# Mutating a minibinder against a YopX domain protein

The target was a YopX protein domain-containing protein from Bacillaceae.

Target sequence: MTNYWAMKTFKDWAEEFITRKEIGLDEEGVDADYLGYDKSSLPLDNTRILRRFDQFCKWASVGDYVLVGTGQTTKFNAKLVGVITGDYHFDASRQSYRHIRKIEVLKVYDEPVEIEKWGQIQRIELVGHQDFIETLIEC

Starting minibinder: GEEIVEVFAEDLREAYDNAKETSKKEARANARELMERFLEQFPGLSEEQREIVKDIFYDFEDFPGEFTEEDLEDARERFREEILGQ

Structure prediction before any mutation:
């Protein structure tokens, strides 16, 4: 079963995603490959952050679709659509984000398109297939 | 009604101003503390109302320094609509 993801990120990270054909996360205290951590030993006391990494590192699969946007609170400005092509990996040498999934970039929005119904999307969230497709049509 | 929206807006403003003057780490901690204090100050909020407060402050925590004045007003109005049924 193919899953569909909405992701919010920094504007400069979104540009780097496009250039490098990837998506990524970073978090202070998660300084190595997330899949090698015992969750109880992580210095994260926020279950929201742990769930975010589970979604990105474990639950998102090769072949899943992602729509990446920017914005805050009530705004989701679409920047790219991609398909995840690589397994999760950690790259300690990166300056921006160190937790990485490779993607095939399917579409880039040169002028961002606001998706009002996704304004409250957190960093990464699973969305319904129909919701994703309808959203793409409206963009 | 209107009083709680004013307190919410003041706390949002404080988080916004703090993020411009401190490190990302300090701004994240400040946003989290403000959220927690607000929710403790108003324990009678519904679960839906609490979720809106959390969503907004989690955005501050995730993206410190990325908010604009428009973002603050949009957040205030989102909360106001939920509280006042508007």
């Amino acid at each position: 079963m193919t899953n569909y993801w909405a992701m919010k990120t920094f504007k400069d990270w979104a540009e780097e995603f496009i250039t490098r054909k990837e998506i990524g996360l970073d978090e202070e205290g998660v300084d190595a490959d997330y899949l090698g951590y015992d969750k109880s030993s992580l210095p994260l006391d926020n279950t929201r952050i742990l769930r975010r990494f589970d979604q990105f590192c474990k639950w998102a699969s090769v072949g899943d679709y992602v729509l990446v946007g920017t914005g805050q609170t009530t705004k989701f400005n679409a920047k790219l659509v991609g398909v995840i092509t690589g397994d999760y990996h950690f790259d300690a040498s990166r300056q921006s984000y160190r937790h990485i999934r490779k993607i095939e970039v399917l579409k880039v929005y040169d002028e961002p398109v606001e998706i009002e119904k996704w304004g409250q999307i957190q960093r990464i969230e699973l969305v319904g297939h129909q919701d994703f497709i309808e959203t793409l049509i409206e963009c | 009604g209107e009083e709680i929206v004013e307190v919410f807006a003041e706390d949002l403003r404080e988080a916004y101003d703090n993020a411009k003057e401190t490190s990302k780490k300090e701004a994240r901690a400040n946003a989290r503390e403000l959220m927690e204090r607000f929710l403790e100050q108003f324990p009678g909020l519904s679960e839906e109302q609490r979720e809106i407060v959390k969503d907004i402050f989690y955005d501050f925590e995730d993206f410190p320094g990325e908010f604009t004045e428009e973002d603050l007003e949009d957040a205030r109005e989102r909360f106001r609509e939920e509280i006042l049924g508007q």

All structures and effects on binding described here were predicted by computation, and none was measured in a laboratory.

## Binder helices 2, 3 and 4

In trial 1, R32S with D59S weakened predicted binding relative to the incumbent, the best design so far, which was initially the starting sequence. Binder R32, in helix 2, had sat near the like charge of target R48, while binder D59, in helix 3, had hydrogen-bonded to the backbone of target T73. The variant could not be placed reliably on the target. Losing the hydrogen bond may have outweighed any relief from repulsion, but neither mutation was tested alone.

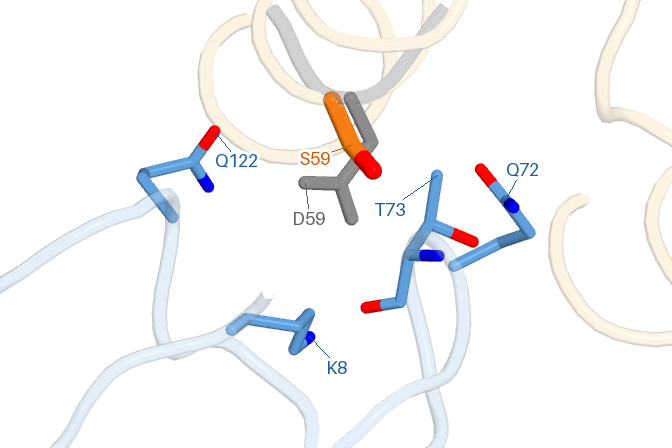
Binder D59S, with the old side chain in gray and the new in orange, beside target K8, Q72, T73 and Q122 in blue. Each close-up shows one of several predicted models, with close polar atoms joined by dashes; the text goes by what most predictions agree on, which may be fewer bonds.

The prediction for trial 2, D74R, was a large loss of binding. In helix 4, binder D74 had formed a hydrogen bond with target T74 and a salt bridge with target K75. Arginine probably turned that charge attraction into repulsion, although no dependable structure emerged to confirm it.

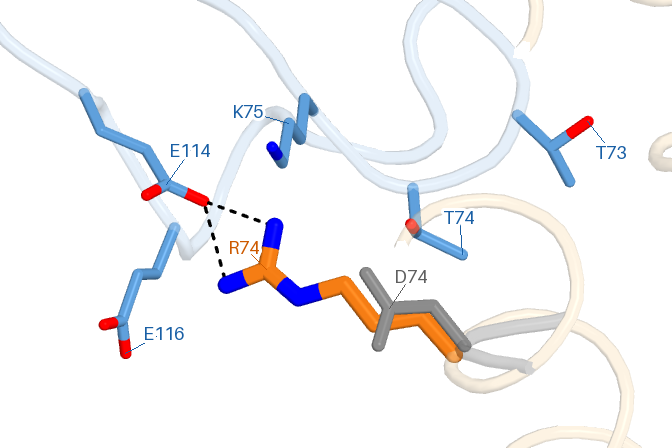
Binder D74R with target T73, T74, K75, E114 and E116.

Compared with the incumbent, trial 3's E48D and Y58D variant ranked far lower for predicted binding. Both positions lay in helix 3, where binder E48 had made no lasting target contact and binder Y58 had rested against target R48. That made the tyrosine the likelier cause, but the pair did not isolate it, and the new contacts were uncertain.

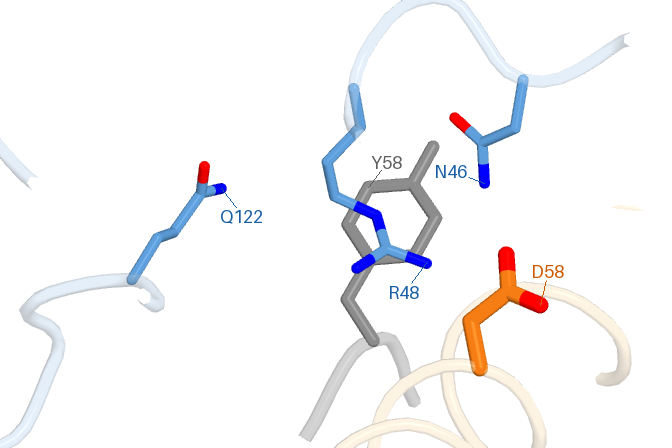
Binder Y58D near target N46, R48 and Q122.

Trial 4 combined Y58D with E61I, and modelled affinity fell far below the incumbent's. Binder Y58 and E61 had both engaged target R48, the latter through a salt bridge that isoleucine cannot form. With both the ring and the glutamate replaced, the binder found no convincing position on the target.

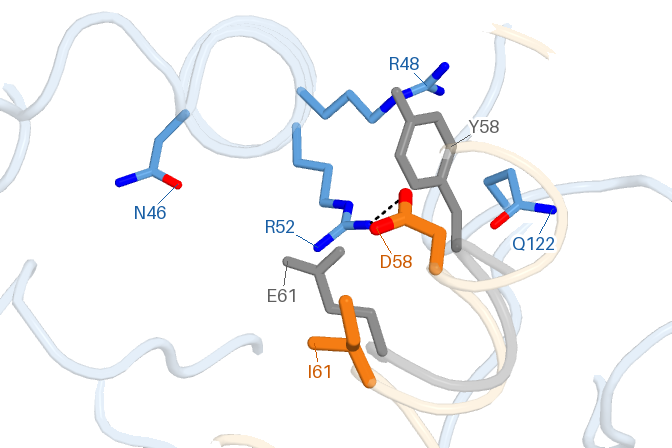
Binder Y58D and E61I with target N46, R48, R52 and Q122.

In trial 5, the A75N variant was expected to bind more weakly than the incumbent. The methyl group of binder A75, in helix 4, had nestled against target T73. A larger, polar asparagine may have fitted that close approach poorly, though the modelled complex was too uncertain to tell.

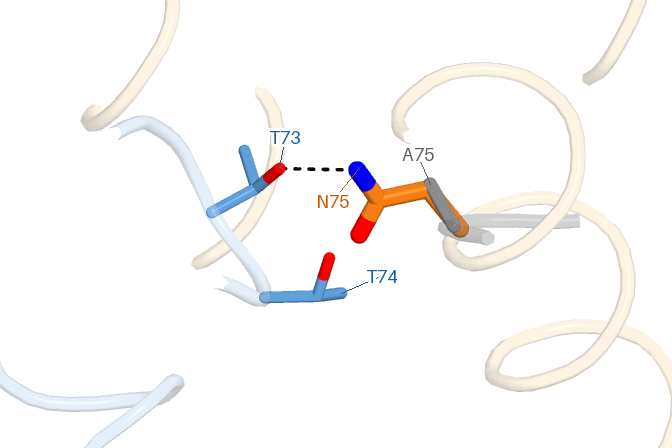
Binder A75N beside target T73 and T74.

E70M, in trial 6, was a large loss for predicted binding. Binder E70, also in helix 4, had formed a salt bridge with target K75, which neutral methionine could not preserve. No trustworthy arrangement emerged, but together with trial 2 the result suggested that this design relied on negative charge near that lysine.

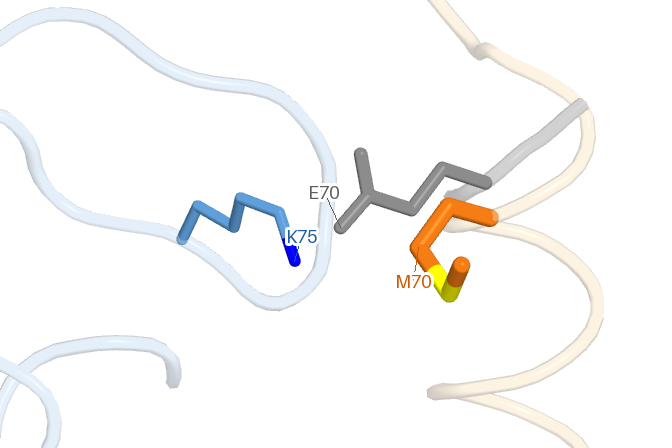
Binder E70M and target K75.

In trial 7, R28V with R32N weakened predicted binding. Valine removed the salt bridge from binder R28 to target E27, while asparagine removed the positive charge of binder R32 near target R48. The variant's placement was unresolved. As in trial 1, a second mutation obscured whether replacing binder R32 was useful in itself.

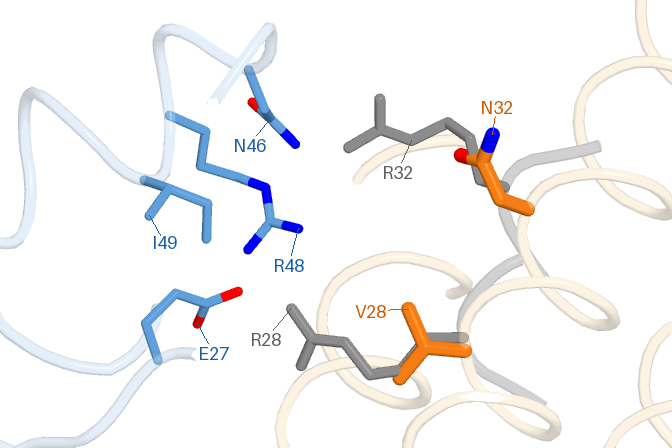
Binder R28V and R32N with target E27, N46, R48 and I49.

The prediction for trial 8, Y58D alone, was a large loss of binding. Even without a reliable structure, this showed that the mutation was sufficient for a loss like those in trials 3 and 4. A tyrosine ring offers a broad face for an arginine such as target R48 to lie against, and a short aspartate apparently could not substitute for it.

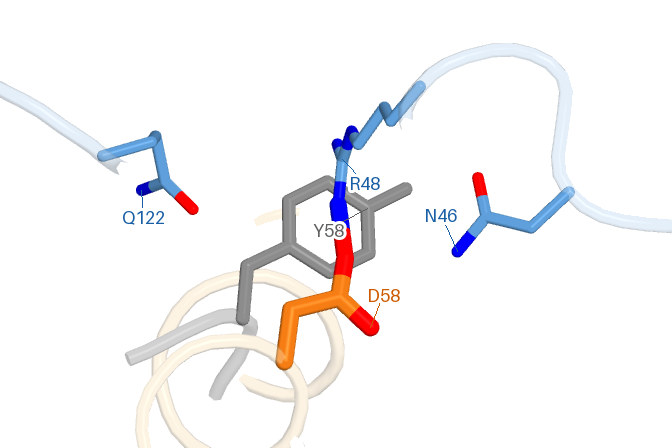
The single binder mutation Y58D with target N46, R48 and Q122.

## Helix 3 and the target segment from Q120 to E125

Set against the incumbent, trial 9's D55R variant ranked far higher for predicted binding. Binder D55 had only grazed target Q120 and Q122. The longer arginine lay against both, hydrogen-bonded to the backbone of target Q120 and formed a salt bridge with target E125, so reach and positive charge probably both helped.

Elsewhere, binder Y58 gained contact with target Q122, and binder D59 gained a salt bridge with target K8. Binder K25 lost its salt bridge to target E28, and binder R78 lost contact with target Q120. The D55R variant became the incumbent.

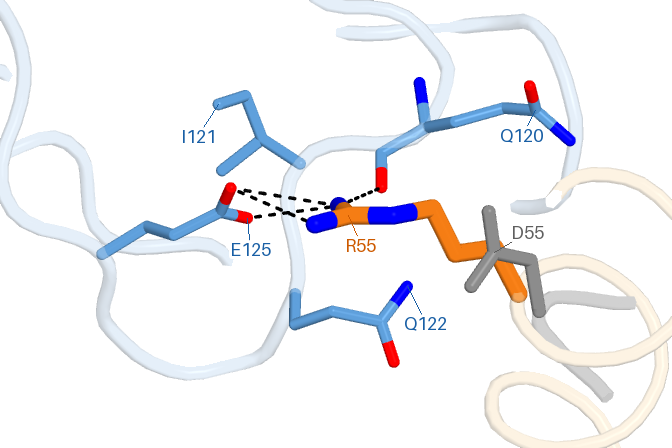
Binder D55R with target Q120, I121, Q122 and E125.

## The binder loop and its flanking helices

Trial 10 added D62Y and F63L, and computed affinity dropped far below the new incumbent's. At the end of helix 3, binder D62 had formed salt bridges with target R48 and R52 and touched target R123. Binder F63, in the following loop, had sat among target K8, T9, F10, Q72 and R123. The variant had no credible placement, and the cost of losing the charge could not be separated from that of losing the phenyl ring.

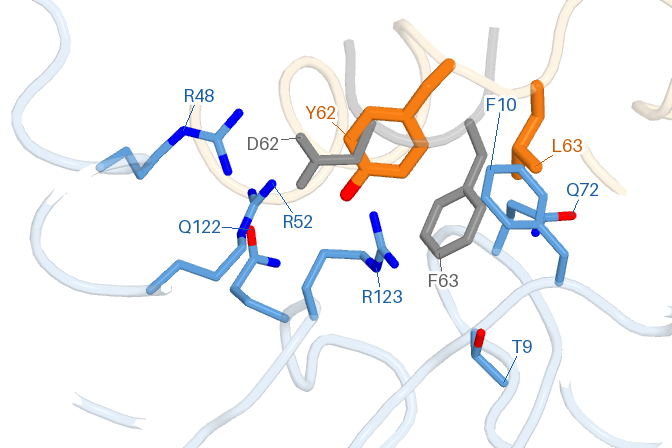
Binder D62Y and F63L, laid onto the earlier design's pose, with target T9, F10, R48, R52, Q72, Q122 and R123.

In trial 11, the F63K variant was predicted to bind far more weakly than the incumbent. Its contacts could not be established, but it put a flexible, positive side chain where a flat, nonpolar ring had been. Poorer packing against target F10 and repulsion from target K8 and R123 were both plausible.

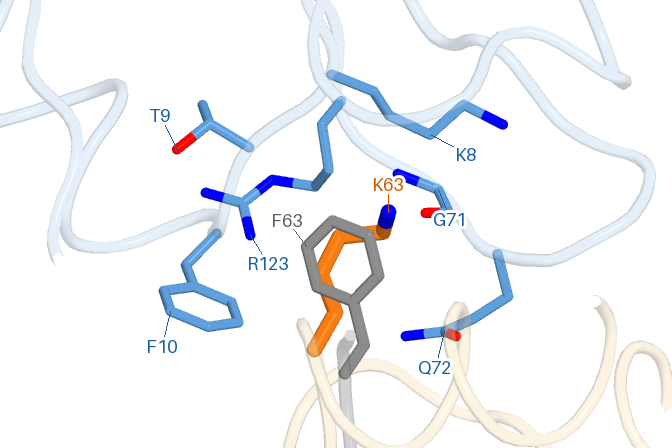
Binder F63K among target K8, T9, F10, G71, Q72 and R123.

D71L, in trial 12, was a large loss for modelled binding. Binder D71, in helix 4, had only brushed target Q72, T73 and K75, and the variant gave no reliable complex. The contacts did not explain so large an effect.

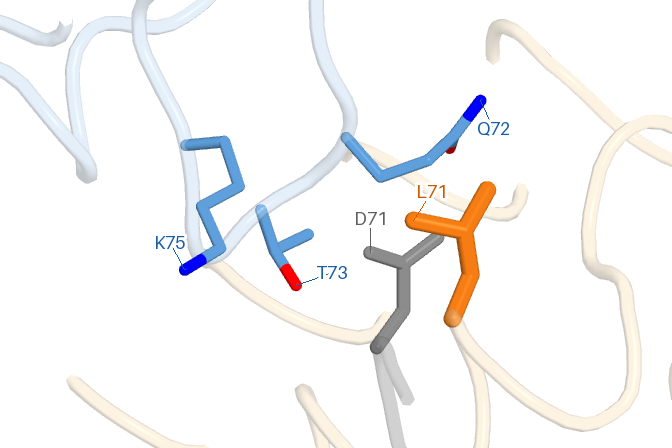
Binder D71L near target Q72, T73 and K75.

In trial 13, F67W weakened predicted binding. At this loop position, tryptophan leaned against target Q72 and T73, as phenylalanine had. Binder D59 gained contact with target Q72 but lost its salt bridge to target K8, and binder Y58 lost contact with target Q122. The bulkier ring may have nudged helix 3 out of its better fit.

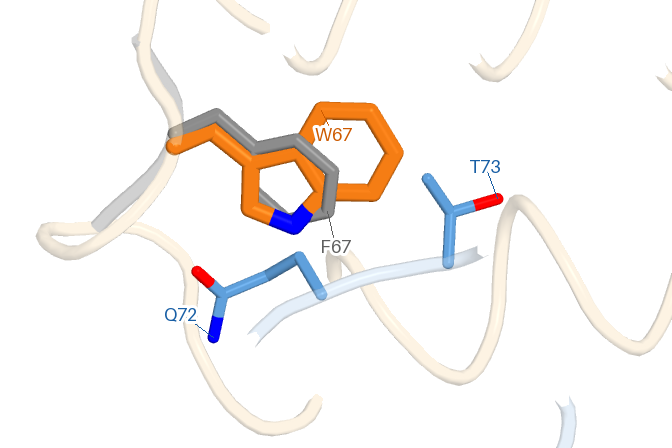
Binder F67W beside target Q72 and T73.

The prediction for trial 14, F67I with F79V, was a gain in binding. Binder I67 kept the contact with target Q72 but not with target T73, which gained a backbone hydrogen bond from binder D71. Binder position 79, in helix 4, had no consistent target contact before or after. Smaller side chains may have let that helix settle differently, but neither mutation could be credited alone. Both joined D55R in the incumbent.

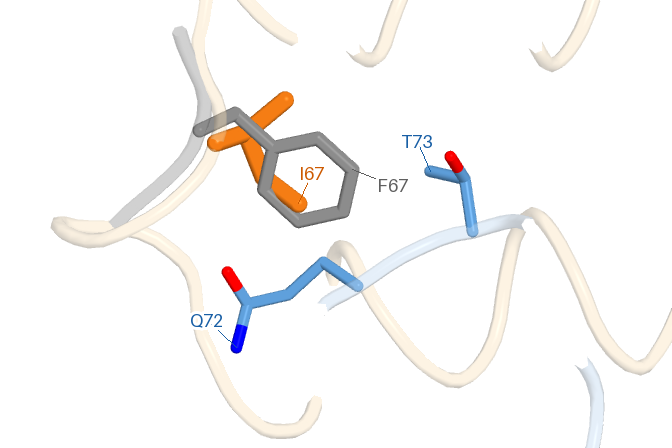
Binder F67I beside target Q72 and T73.

Against this incumbent, trial 15's F63H and A75L variant ranked far lower for predicted binding. Histidine put a more polar ring at the site beside target F10, and leucine added bulk where binder A75 had met target T73. Either could have done the damage, and the binder's position was too uncertain to distinguish them.

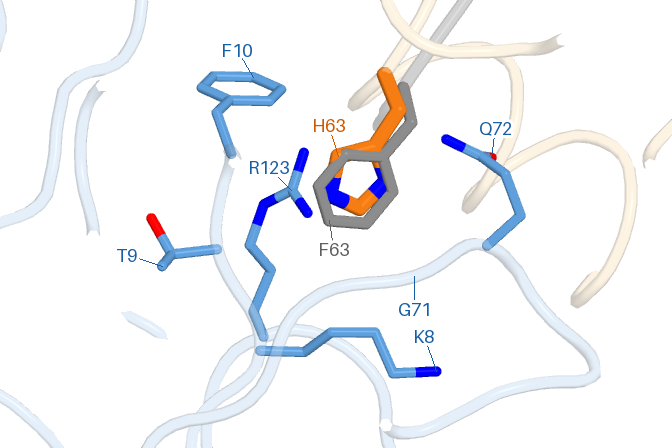
Binder F63H among target K8, T9, F10, G71, Q72 and R123.

## The target-facing side of helix 3

Trial 16 introduced Y58D into the incumbent, and predicted affinity decreased sharply. This time the contacts could be read: binder D58 still touched target R48 and Q122 and even formed a salt bridge with the arginine. Binder D59 gained packing against target T73, but binder D74 and A75 lost theirs against target T74 and T73, respectively. The new charge pair apparently could not make up for the missing ring and the looser fit of helix 4.

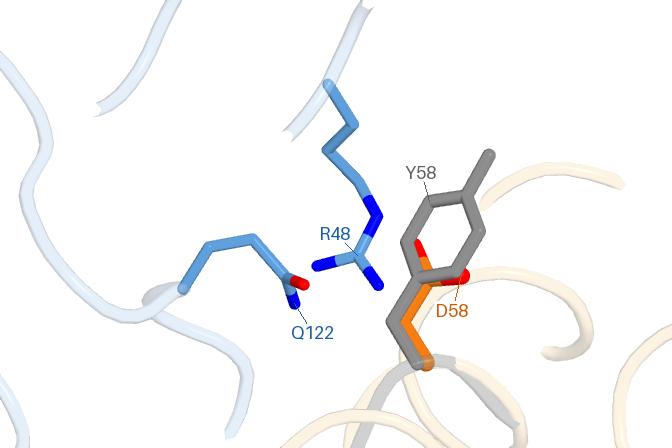
Binder Y58D with target R48 and Q122.

In trial 17, the D59H variant was expected to bind far more weakly than the incumbent. Binder D59 had supplied a salt bridge to target K8 and a hydrogen bond to the backbone of target T73. Histidine instead hydrogen-bonded to target K8 and the backbone of target I121, and pressed against target Q72, T73 and Q120. Binder I52 also lost its backbone hydrogen bond to target Q120. The added packing seemed a poor exchange for aspartate's charge and geometry.

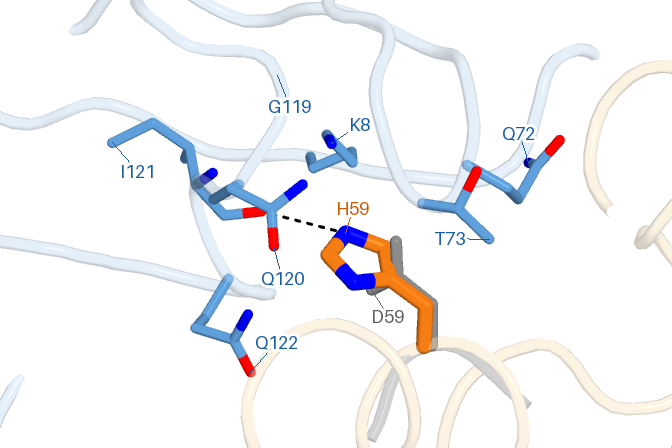
Binder D59H with target K8, Q72, T73 and G119 through Q122.

## The interface as a whole

The best design overall came from trial 14 and carried D55R, F67I and F79V. It ranked far above the start for predicted binding, and its interface was modelled with confidence.

Final minibinder: GEEIVEVFAEDLREAYDNAKETSKKEARANARELMERFLEQFPGLSEEQREIVKRIFYDFEDFPGEITEEDLEDARERVREEILGQ

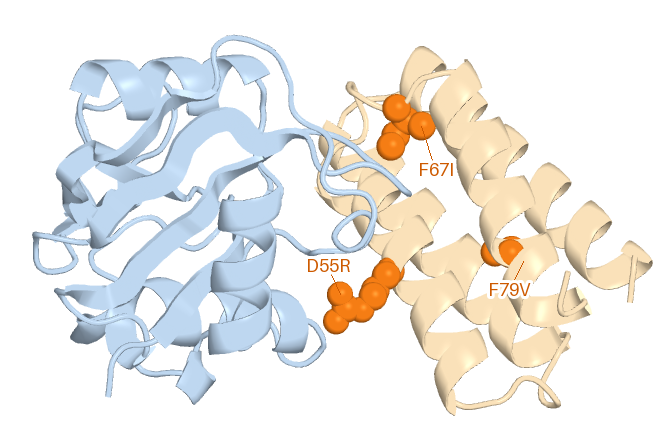
The final complex, with the target in pale blue, the binder in pale orange and the side chains changed from the start as orange spheres.

Along binder helix 3, the predictions favored arginine at 55, reaching target Q120, Q122 and E125; tyrosine at 58, against target R48 and Q122; and aspartate at 59, linking target K8 and T73. In the binder loop, they favored phenylalanine at 63, beside target F10, and isoleucine at 67 when paired with valine at 79 in helix 4. That helix also did best with acidic residues at 70, 71 and 74 near target T73 through K75, although binder E70's salt bridge was absent from the final model, and with a small alanine at 75.

The best design also kept binder R28 opposite target E27, binder E61 opposite target R48, and binder D62 opposite target R48 and R52, though these were only ever changed alongside other positions. The predictions argued against positive charge at binder 63 or 74, replacing the acids at 59, 70 or 71, and added bulk at 67 or 75. They also disfavored trading the ring at binder 58 for aspartate, even when that bought a salt bridge.